Substitutions in an antibody Fv against a Nif11 domain/cupin domain protein from Peptoniphilaceae

Target sequence: MDKLYNIFKNIRFSSEDEIEEKIYEDDGIKVIRTMSLDQVTGFYDQDELEIVFLLKGKAQIEYEDGRRLDLGEGDSLVIRPHEIHRVSWQEEAVWLCIFRK

Starting Fv, with heavy chain (HC) and light chain (LC) each numbered sequentially: VH: EVQLQESGPSLVKPSQTLSLTCSVTGDSVTNFDVSWIRKFPGNKLEYMGYIFYRGKTKYHPSLKSRISITRDTSKNQHYLQLSSVTTEDTATYYCANFTLRYWGEGTLVTVSA VL: DIVLTQSPATLSVTPGDSVSLSCRASQSVRRYLHWYQQKSHESPRLLIKYANRLESGIPSRFSGSGSGTDFTLSINSVETEDFGMYFCQQSLNLLYTFGGGTKLEIK

This is the structural model for those sequences.
């Protein structure tokens, strides 16, 4: 059971992997915080619509066609189902990620 | 339309450093990410590592102490160095893009006394 | 490492036959599984990406299916140019791994 959650508290990073914390999940929606020191991801092909907010740090999203989009603090982005993308670089990034199932 | 080509010596003596170059040509090759893969005798493929266009690398753990992947962005060239080779490093070496959609022709490197 | 196991190791067929090649992952790779063809003295050629998406320029007789741990590459009516090696590759982890391959050969 969640009461109060502060997305800016208890921020931590790992050199090995991104850190994911589930904020909320039900049959229709999943909400997570992702904390990433500097990880490059592979390309994702996902069924869900995803809305991402970059709350701290810097990052770059790359699409399958090679288009690269730089994000700074406060930027948000809608990633549509099957829109192939990756995080091509990031620096101490704190993400809020919302998935609609 | 993107082309990759490996070059370098085909014969390397044990304990030496294997050095290969990947040249990338074609449309829109600026800021190109490169992967290195090798194919052993017997058709086993091994992903060796990659270099991201901003310079960050990731290496297969078994090679981490011996491998170096570098680049010269002004020449659109990427370099593989593998030190202290043994006969077990005999393989066909490929460069490819990050998603392994575009591959070079491959170059056989034999490690032999 | 995520281990990919391909079967059979060798598949002998006559042109016109339809065939299926199997790839099993040691743990779920979701849909991050790709198929390659490699003919003698050539580099690998991407056929299928993300389990079931046909790469541009690949004939429609090739198709892929599966998710999680069990994947299949299907070739409907094998043609003479299809003989060679077939590899699966996972991209769930950035240090990609490959299956051991299936050799498709003429009977």
């Amino acid at each position: 059971m969640d009461k109060l959650y502060n997305i800016f508290k208890n921020i931590r990073f790992s050199s090995e992997d991104e850190i994911e914390e589930k904020i909320y999940e039900d049959d229709g929606i999943k909400v997570i915080r992702t904390m990433s020191l500097d990880q490059v991801t592979g390309f994702y092909d996902q069924d869900e619509l995803e809305i991402v907010f970059l709350l701290k740090g810097k990052a770059q999203i790359e699409y399958e066609d090679g288009r690269r989009l730089d994000l700074g603090e406060g930027d948000s982005l809608v990633i549509r189902p099957h829109e192939i993308h990756r995080v091509s670089w990031q620096e101490e990034a704190v993400w809020l990620c919302i998935f609609r199932k | 339309e993107v082309q990759l080509q490996e070059s370098g010596p085909s014969l390397v003596k044990p304990s030496q450093t294997l050095s290969l170059t990947c040249s990338v040509t074609g449309d829109s090759v600026t800021n190109f990410d490169v992967s290195w893969i090798r194919k052993f005798p017997g058709n086993k493929l091994e992903y060796m590592g990659y270099i991201f266009y901003r310079g960050k690398t990731k290496y297969h753990p078994s090679l981490k102490s011996r491998i170096s992947i570098t680049r010269d962005t002004s020449k659109n060239q990427h370099y593989l160095q593998l030190s202290s080779v043994t006969t077990e490093d005999t393989a066909t070496y490929y460069c490819a893009n990050f998603t392994l959609r575009y591959w070079g022709e491959g170059t056989l490197v034999t490690v032999s006394a | 490492d995520i281990v990919l196991t391909q079967s059979p190791a060798t598949l002998s067929v006559t042109p016109g036959d339809s065939v299926s090649l199997s790839c099993r992952a040691s743990q779920s790779v979701r849909r991050y599984l790709h198929w390659y063809q490699q003919k003698s003295h050539e580099s690998p050629r991407l056929l299928i990406k993300y389990a079931n998406r046909l790469e541009s320029g690949i004939p429609s007789r090739f198709s892929g299916s599966g998710s999680g741990t069990d994947f299949t590459l299907s070739i409907n009516s094998v043609e003479t140019e299809d003989f060679g090696m077939y590899f699966c590759q996972q991209s769930l982890n950035l240090l990609y791994t490959f299956g051991g391959g299936t050799k498709l050969e003429i009977k």

All structures and outcomes here come from computer predictions, and none is measured.

1. Problem: How do HC D33F in CDR-H1 and LC Y32I in CDR-L1 compare with the starting parent sequence? Solution: The variant ranks far worse, with no reliable binding pose. HC D33 forms salt bridges with target R68 and R86, despite the nearby like charge of E62. LC Y32 lies against target Y44 and D45 and hydrogen-bonds to the D45 backbone. Phenylalanine cannot pair with arginine as aspartate does, which may contribute.

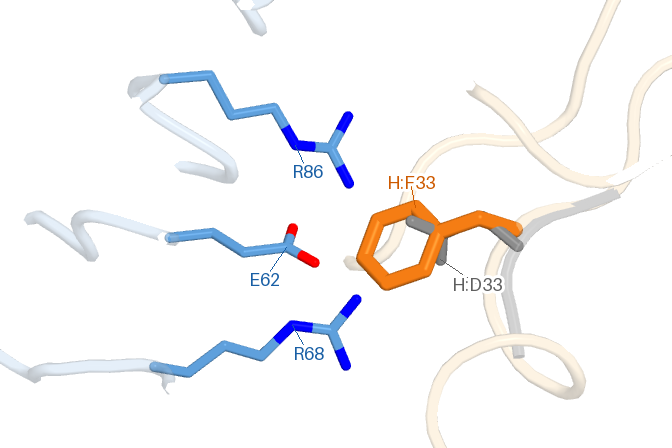
HC D33F overlaid on the parent pose near target E62, R68 and R86, with the old side chain gray, the new one orange and target residues blue. Each close-up shows one of several predicted models, with close polar atoms joined by dashes; only those that persist from model to model count as bonds in the text.

2. Problem: What follows from HC Y50F in CDR-H2 and LC Y50E in CDR-L2? Solution: The pair is predicted to be severely damaging, and its placement is uncertain. HC Y50 only grazes target V40, whereas LC Y50 rests on target D45 and I84. Glutamate would replace that ring with a negative charge beside an aspartate, a plausible source of repulsion.

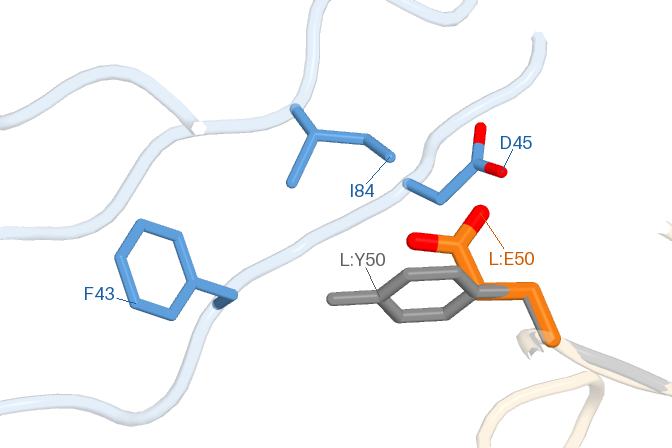
LC Y50E overlaid on the parent pose near target F43, D45 and I84.

3. Problem: How does HC F98W in CDR-H3 fare with LC Y50P? Solution: This variant scores far below the parent sequence and cannot be positioned reliably. HC F98 fits against target F43 and R86, where tryptophan may be too bulky. Proline removes the LC ring covering target D45 and I84 and constrains the backbone. Either could be responsible.

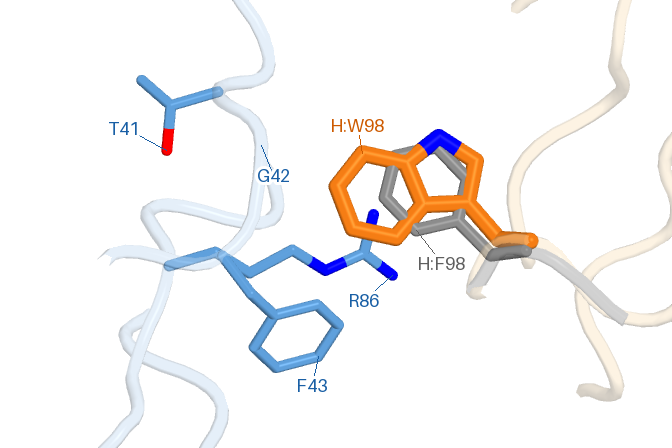
HC F98W overlaid on the parent pose near target T41, G42, F43 and R86.

4. Problem: What is the effect of LC Y32N with LC L92G in CDR-L3? Solution: The combination is predicted to be highly advantageous and becomes the parent sequence. LC N32 keeps tyrosine's contacts with target Y44 and D45, including the backbone hydrogen bond. LC G92 brushes target Y44, where leucine had no stable contact. LC R30 gains a salt bridge to target E48, and LC R31 now leans on target D45. Salt bridges disappear between HC D33 and target R68, and from LC R31 and R53 to target D45. The smaller residues may let this acidic loop sit more comfortably.

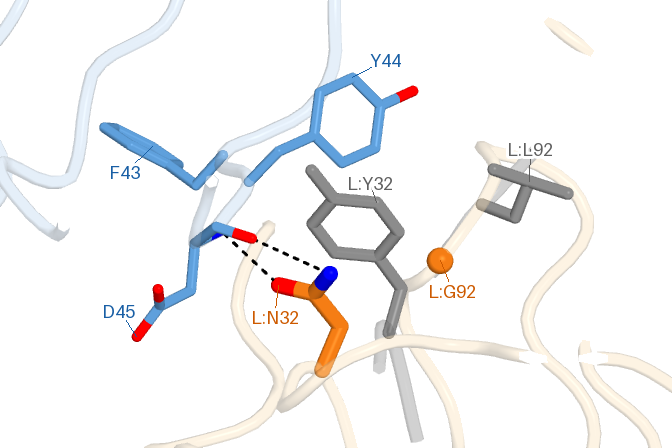
LC Y32N and LC L92G with target F43, Y44 and D45.

5. Problem: Where does HC F52R in CDR-H2, with LC R53M in CDR-L2, rank? Solution: It ranks far worse, and no dependable pose emerges. HC F52 contacts target V40 and R86, so arginine would bring positive charge beside both a hydrophobic residue and another arginine. Neutral methionine cannot maintain the salt bridge that LC R53 now makes with target E64.

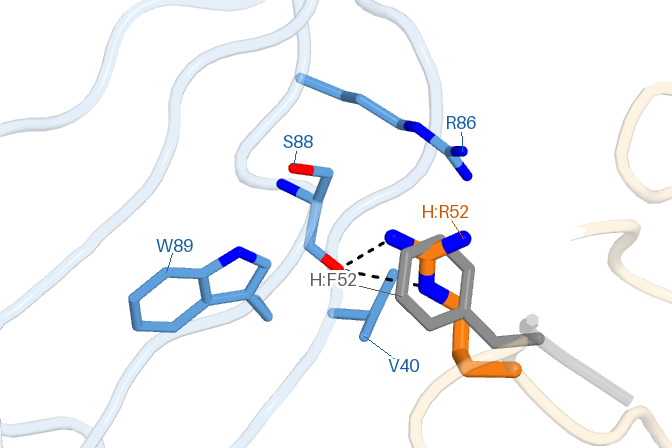
HC F52R with target V40, R86, S88 and W89.

6. Problem: What happens with HC R54M in CDR-H2 and LC R30N in CDR-L1? Solution: The design falls far below the parent sequence. HC R54 lies on target W89 and pairs with E91, while methionine merely skims W89. LC N30 loses the salt bridge to target E48 and only just reaches D45. Losing two charge pairs on an acidic target probably contributes.

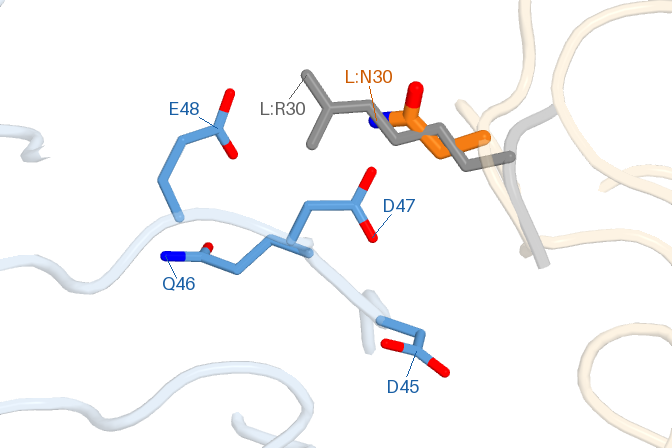
LC R30N with target D45, Q46, D47 and E48.

7. Problem: How do HC D33A and HC F52I perform together? Solution: They are predicted to be very damaging, leaving the pose unresolved. Alanine cannot form the salt bridge from HC D33 to target R86. Isoleucine stays hydrophobic, but its branching near the backbone may fit target V40 and R86 less well than the HC F52 ring.

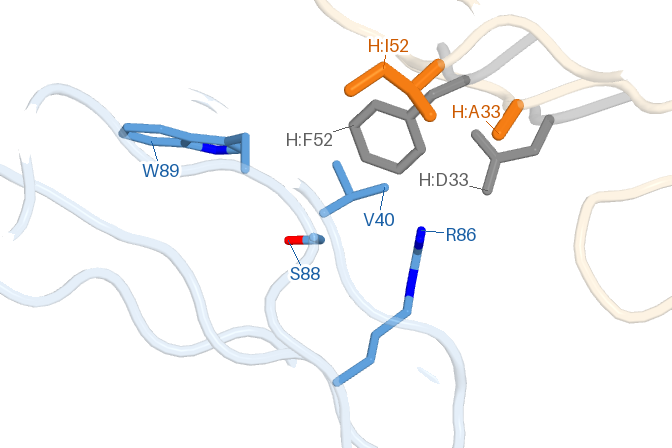
HC F52I and HC D33A with target V40, R86, S88 and W89.

8. Problem: What do HC R54G and HC K56F, both in CDR-H2, do? Solution: The variant ranks worse. Glycine gives up arginine's contacts with target W89 and E91. HC F56 spreads across target D38, Q39 and V40 but lacks lysine's salt bridge to D38, and HC Y53 loses its hydrogen bond to target Q60. The broader contact apparently does not repay these losses.

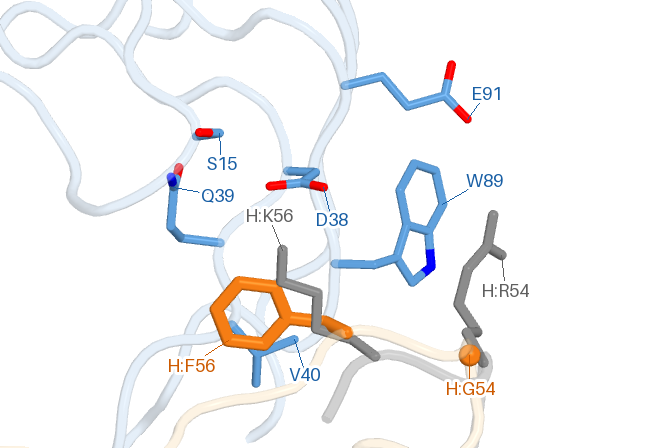
HC K56F and HC R54G with target S15, D38, Q39, V40, W89 and E91.

9. Problem: How does HC D33E combined with HC F52L compare? Solution: It scores above the parent sequence and replaces it. HC E33 preserves the salt bridge to target R86 with a longer side chain, while HC L52 keeps target V40 and releases R86. LC L94 gains contact with target V40 and T41, though HC F98 loses target F43. Retaining charge and hydrophobicity while adjusting shape may improve the fit, but neither substitution is tested alone.

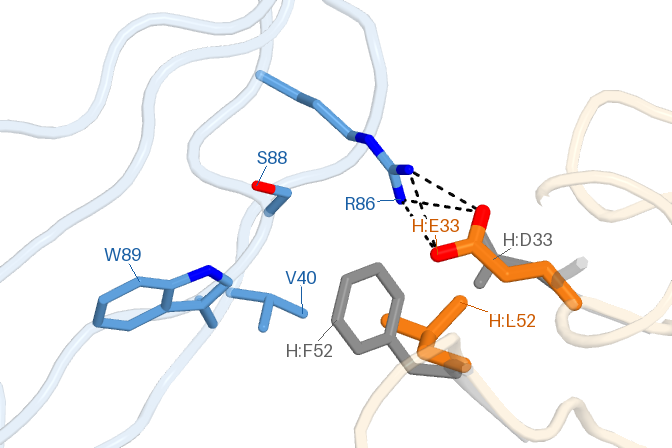
HC F52L and HC D33E with target V40, R86, S88 and W89.

10. Problem: What results from LC N32D with LC L94V in CDR-L3? Solution: The pair ranks far worse, with no trustworthy pose. Aspartate resembles LC N32 in shape, but it lacks the amide hydrogen-bond donor and would put negative charge beside target D45. Valine may be too short to cover target V40, T41 and G42 as LC L94 does.

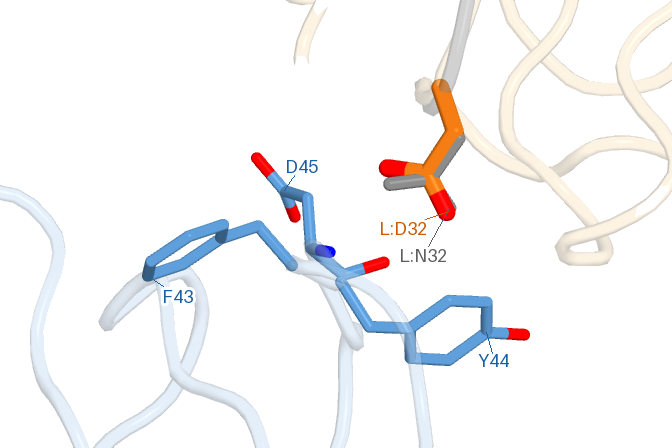
LC N32D overlaid on the parent pose near target F43, Y44 and D45.

11. Problem: How does HC E33K fare alongside HC Y50F? Solution: A large drop is predicted, and the Fv has no clear placement. Lysine reverses the charge facing target R86, turning a salt bridge into likely repulsion. HC Y50 has only marginal contact with target V40, but both variants lacking its hydroxyl fare badly, so that loss cannot be assumed harmless.

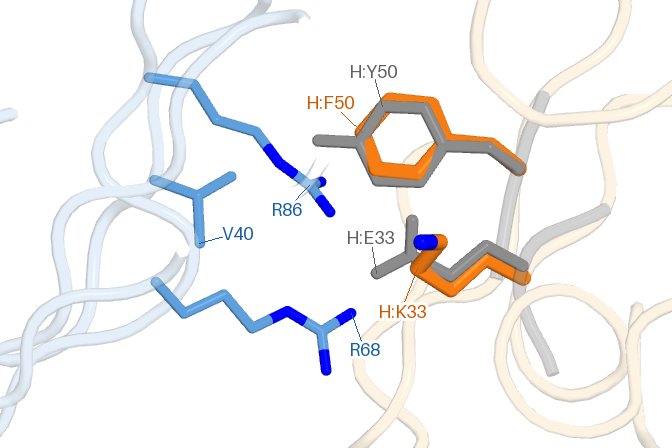
HC E33K and HC Y50F overlaid on the parent pose near target V40, R68 and R86.

12. Problem: What is the outcome of HC R54L with LC R53V? Solution: The variant scores far below the parent sequence. The Fv shifts, and HC position 54 leaves target W89 and E91 for Y44. LC V53 has no lasting contact to replace the salt bridge with target E64. Also lost are HC K56 packing with target D38, HC F98 packing with target R86, and the LC R31 hydrogen bond to target H82. The two arginines may help hold the orientation.

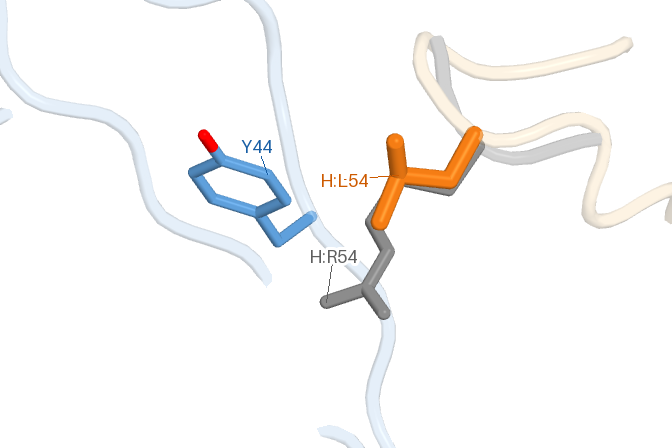
HC R54L near target Y44, with the old binder overlaid on the new pose.

13. Problem: How do HC R54K and HC T99E in CDR-H3 affect the ranking? Solution: The design ranks worse. Lysine retains the contact with target W89 and the salt bridge to E91, and glutamate touches target F43 just as threonine does. The contacts therefore do not explain the decline, although a charge against a phenyl ring could be costly.

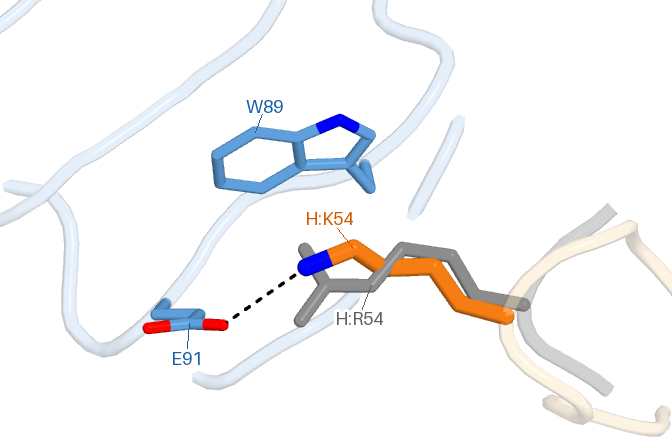
HC R54K with target W89 and E91.

14. Problem: What comes of LC Y50D with LC L94I? Solution: Together they are predicted to be severely damaging, and the pose is indeterminate. As in trial 2, an acid replaces the ring resting on target D45 and I84. Isoleucine also changes the shape presented to target V40, T41 and G42, so the cause remains ambiguous.

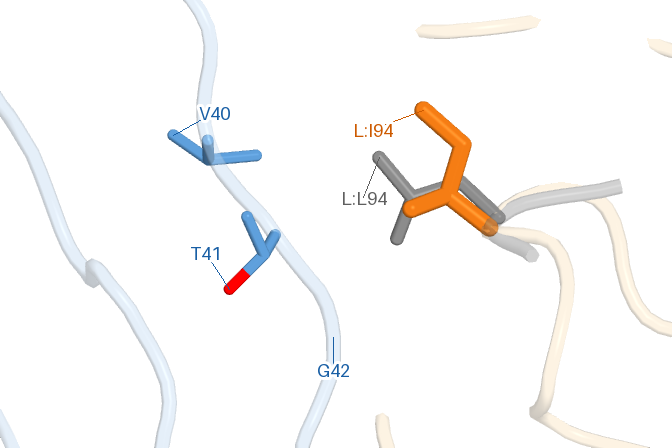
LC L94I overlaid on the parent pose near target V40, T41 and G42.

15. Problem: What happens when HC L52F and LC N32Y restore two starting residues? Solution: The result ranks far worse. HC F52 still meets target V40, and LC Y32 keeps its contacts with target Y44 and D45. However, LC R30 loses its salt bridge to target E48, and LC R31 loses its packing and hydrogen bond with target H82. HC V29 and Y53 gain contact with target R68, while HC E33 nears the like-charged target E62. The larger rings may displace their neighbors.

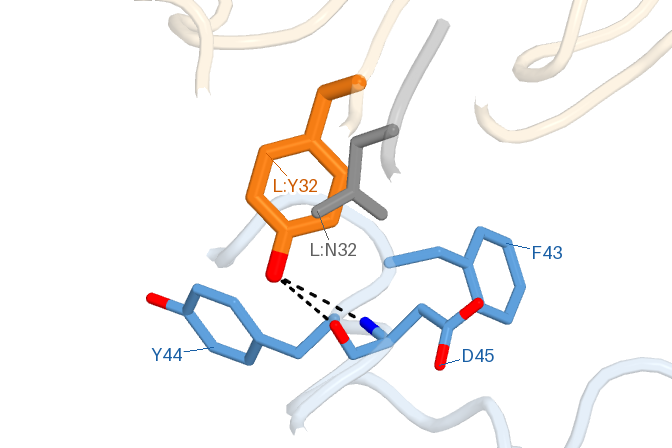
LC N32Y with target F43, Y44 and D45.

16. Problem: How does HC R54Y fare with LC N93E in CDR-L3? Solution: The pair is predicted to be advantageous and becomes the parent sequence. HC Y54 gives up the salt bridge to target E91, but lies against S88 and W89 and hydrogen-bonds to the S88 backbone. HC Y53 gains packing with target R68 and HC F98 with target F43, while HC K56 loses packing with target D38. LC position 93 has no stable contact before or after, which points to the tyrosine without isolating its effect.

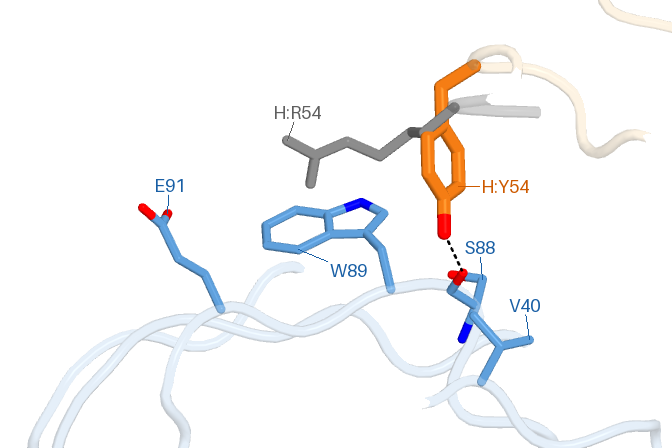
HC R54Y with target V40, S88, W89 and E91.

17. Problem: Where do HC Y54F and LC R53Y leave the design? Solution: It scores far below the parent sequence. HC F54 touches target V40 and W89 but, lacking a hydroxyl, loses the hydrogen bond to S88. LC Y53 trades the salt bridge with target E64 for glancing contact with D45 and H82. HC F98 also loses target F43, LC R30 its salt bridge to target D47, and LC R31 its hydrogen bond to target H82. Both substitutions remove polar anchors that may steady the rest.

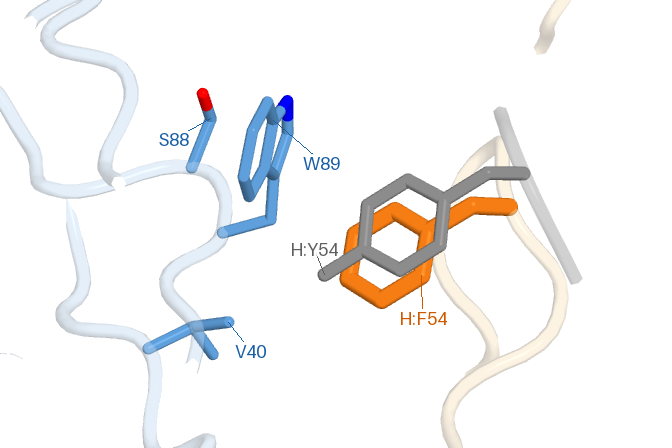
HC Y54F with target V40, S88 and W89.

The best design comes from trial 16 and carries HC D33E, F52L and R54Y with LC Y32N, L92G and N93E. It ranks far better than the start, and its interface is predicted with confidence.

Final sequence: VH: EVQLQESGPSLVKPSQTLSLTCSVTGDSVTNFEVSWIRKFPGNKLEYMGYILYYGKTKYHPSLKSRISITRDTSKNQHYLQLSSVTTEDTATYYCANFTLRYWGEGTLVTVSA VL: DIVLTQSPATLSVTPGDSVSLSCRASQSVRRNLHWYQQKSHESPRLLIKYANRLESGIPSRFSGSGSGTDFTLSINSVETEDFGMYFCQQSGELLYTFGGGTKLEIK

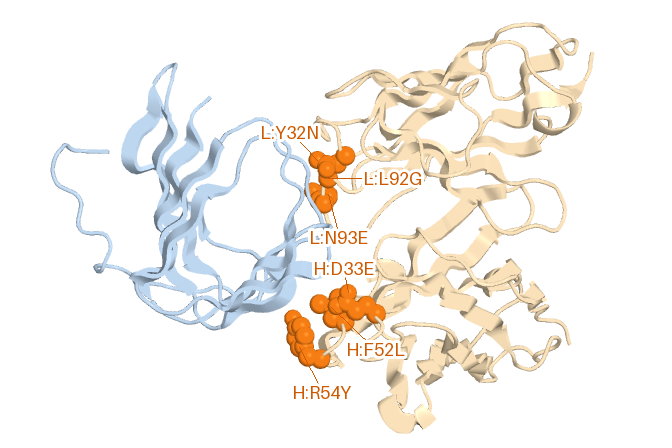
The whole final complex, with the target pale blue, the binder pale orange and side chains that differ from the start as orange spheres.

Around the target's acidic loops, the predictions favor arginines: LC R30 for target D47 and E48, LC R31 for D45 and H82, and LC R53 for E64. They also favor a small neutral amide, LC N32, at the target D45 backbone and an aromatic ring, LC Y50, over target D45 and I84, with tiny LC G92 nearby.

Target R86 suits an acid, HC E33. The target stretch from V40 to F43 takes hydrophobic cover from HC L52, HC F98 and LC L94, joined by HC T99. Tyrosines supply both packing and hydrogen bonds along the strands, HC Y53 at target Q60, R68 and W89 and HC Y54 at target S88 and W89, while HC K56 pairs with target D38.

The predictions disfavor acids at LC 32 or 50, positive charge near target R86, loss of the LC arginines, and restoring the rings at HC 52 and LC 32 together. Because every trial pairs two substitutions, these preferences at individual positions remain inferences.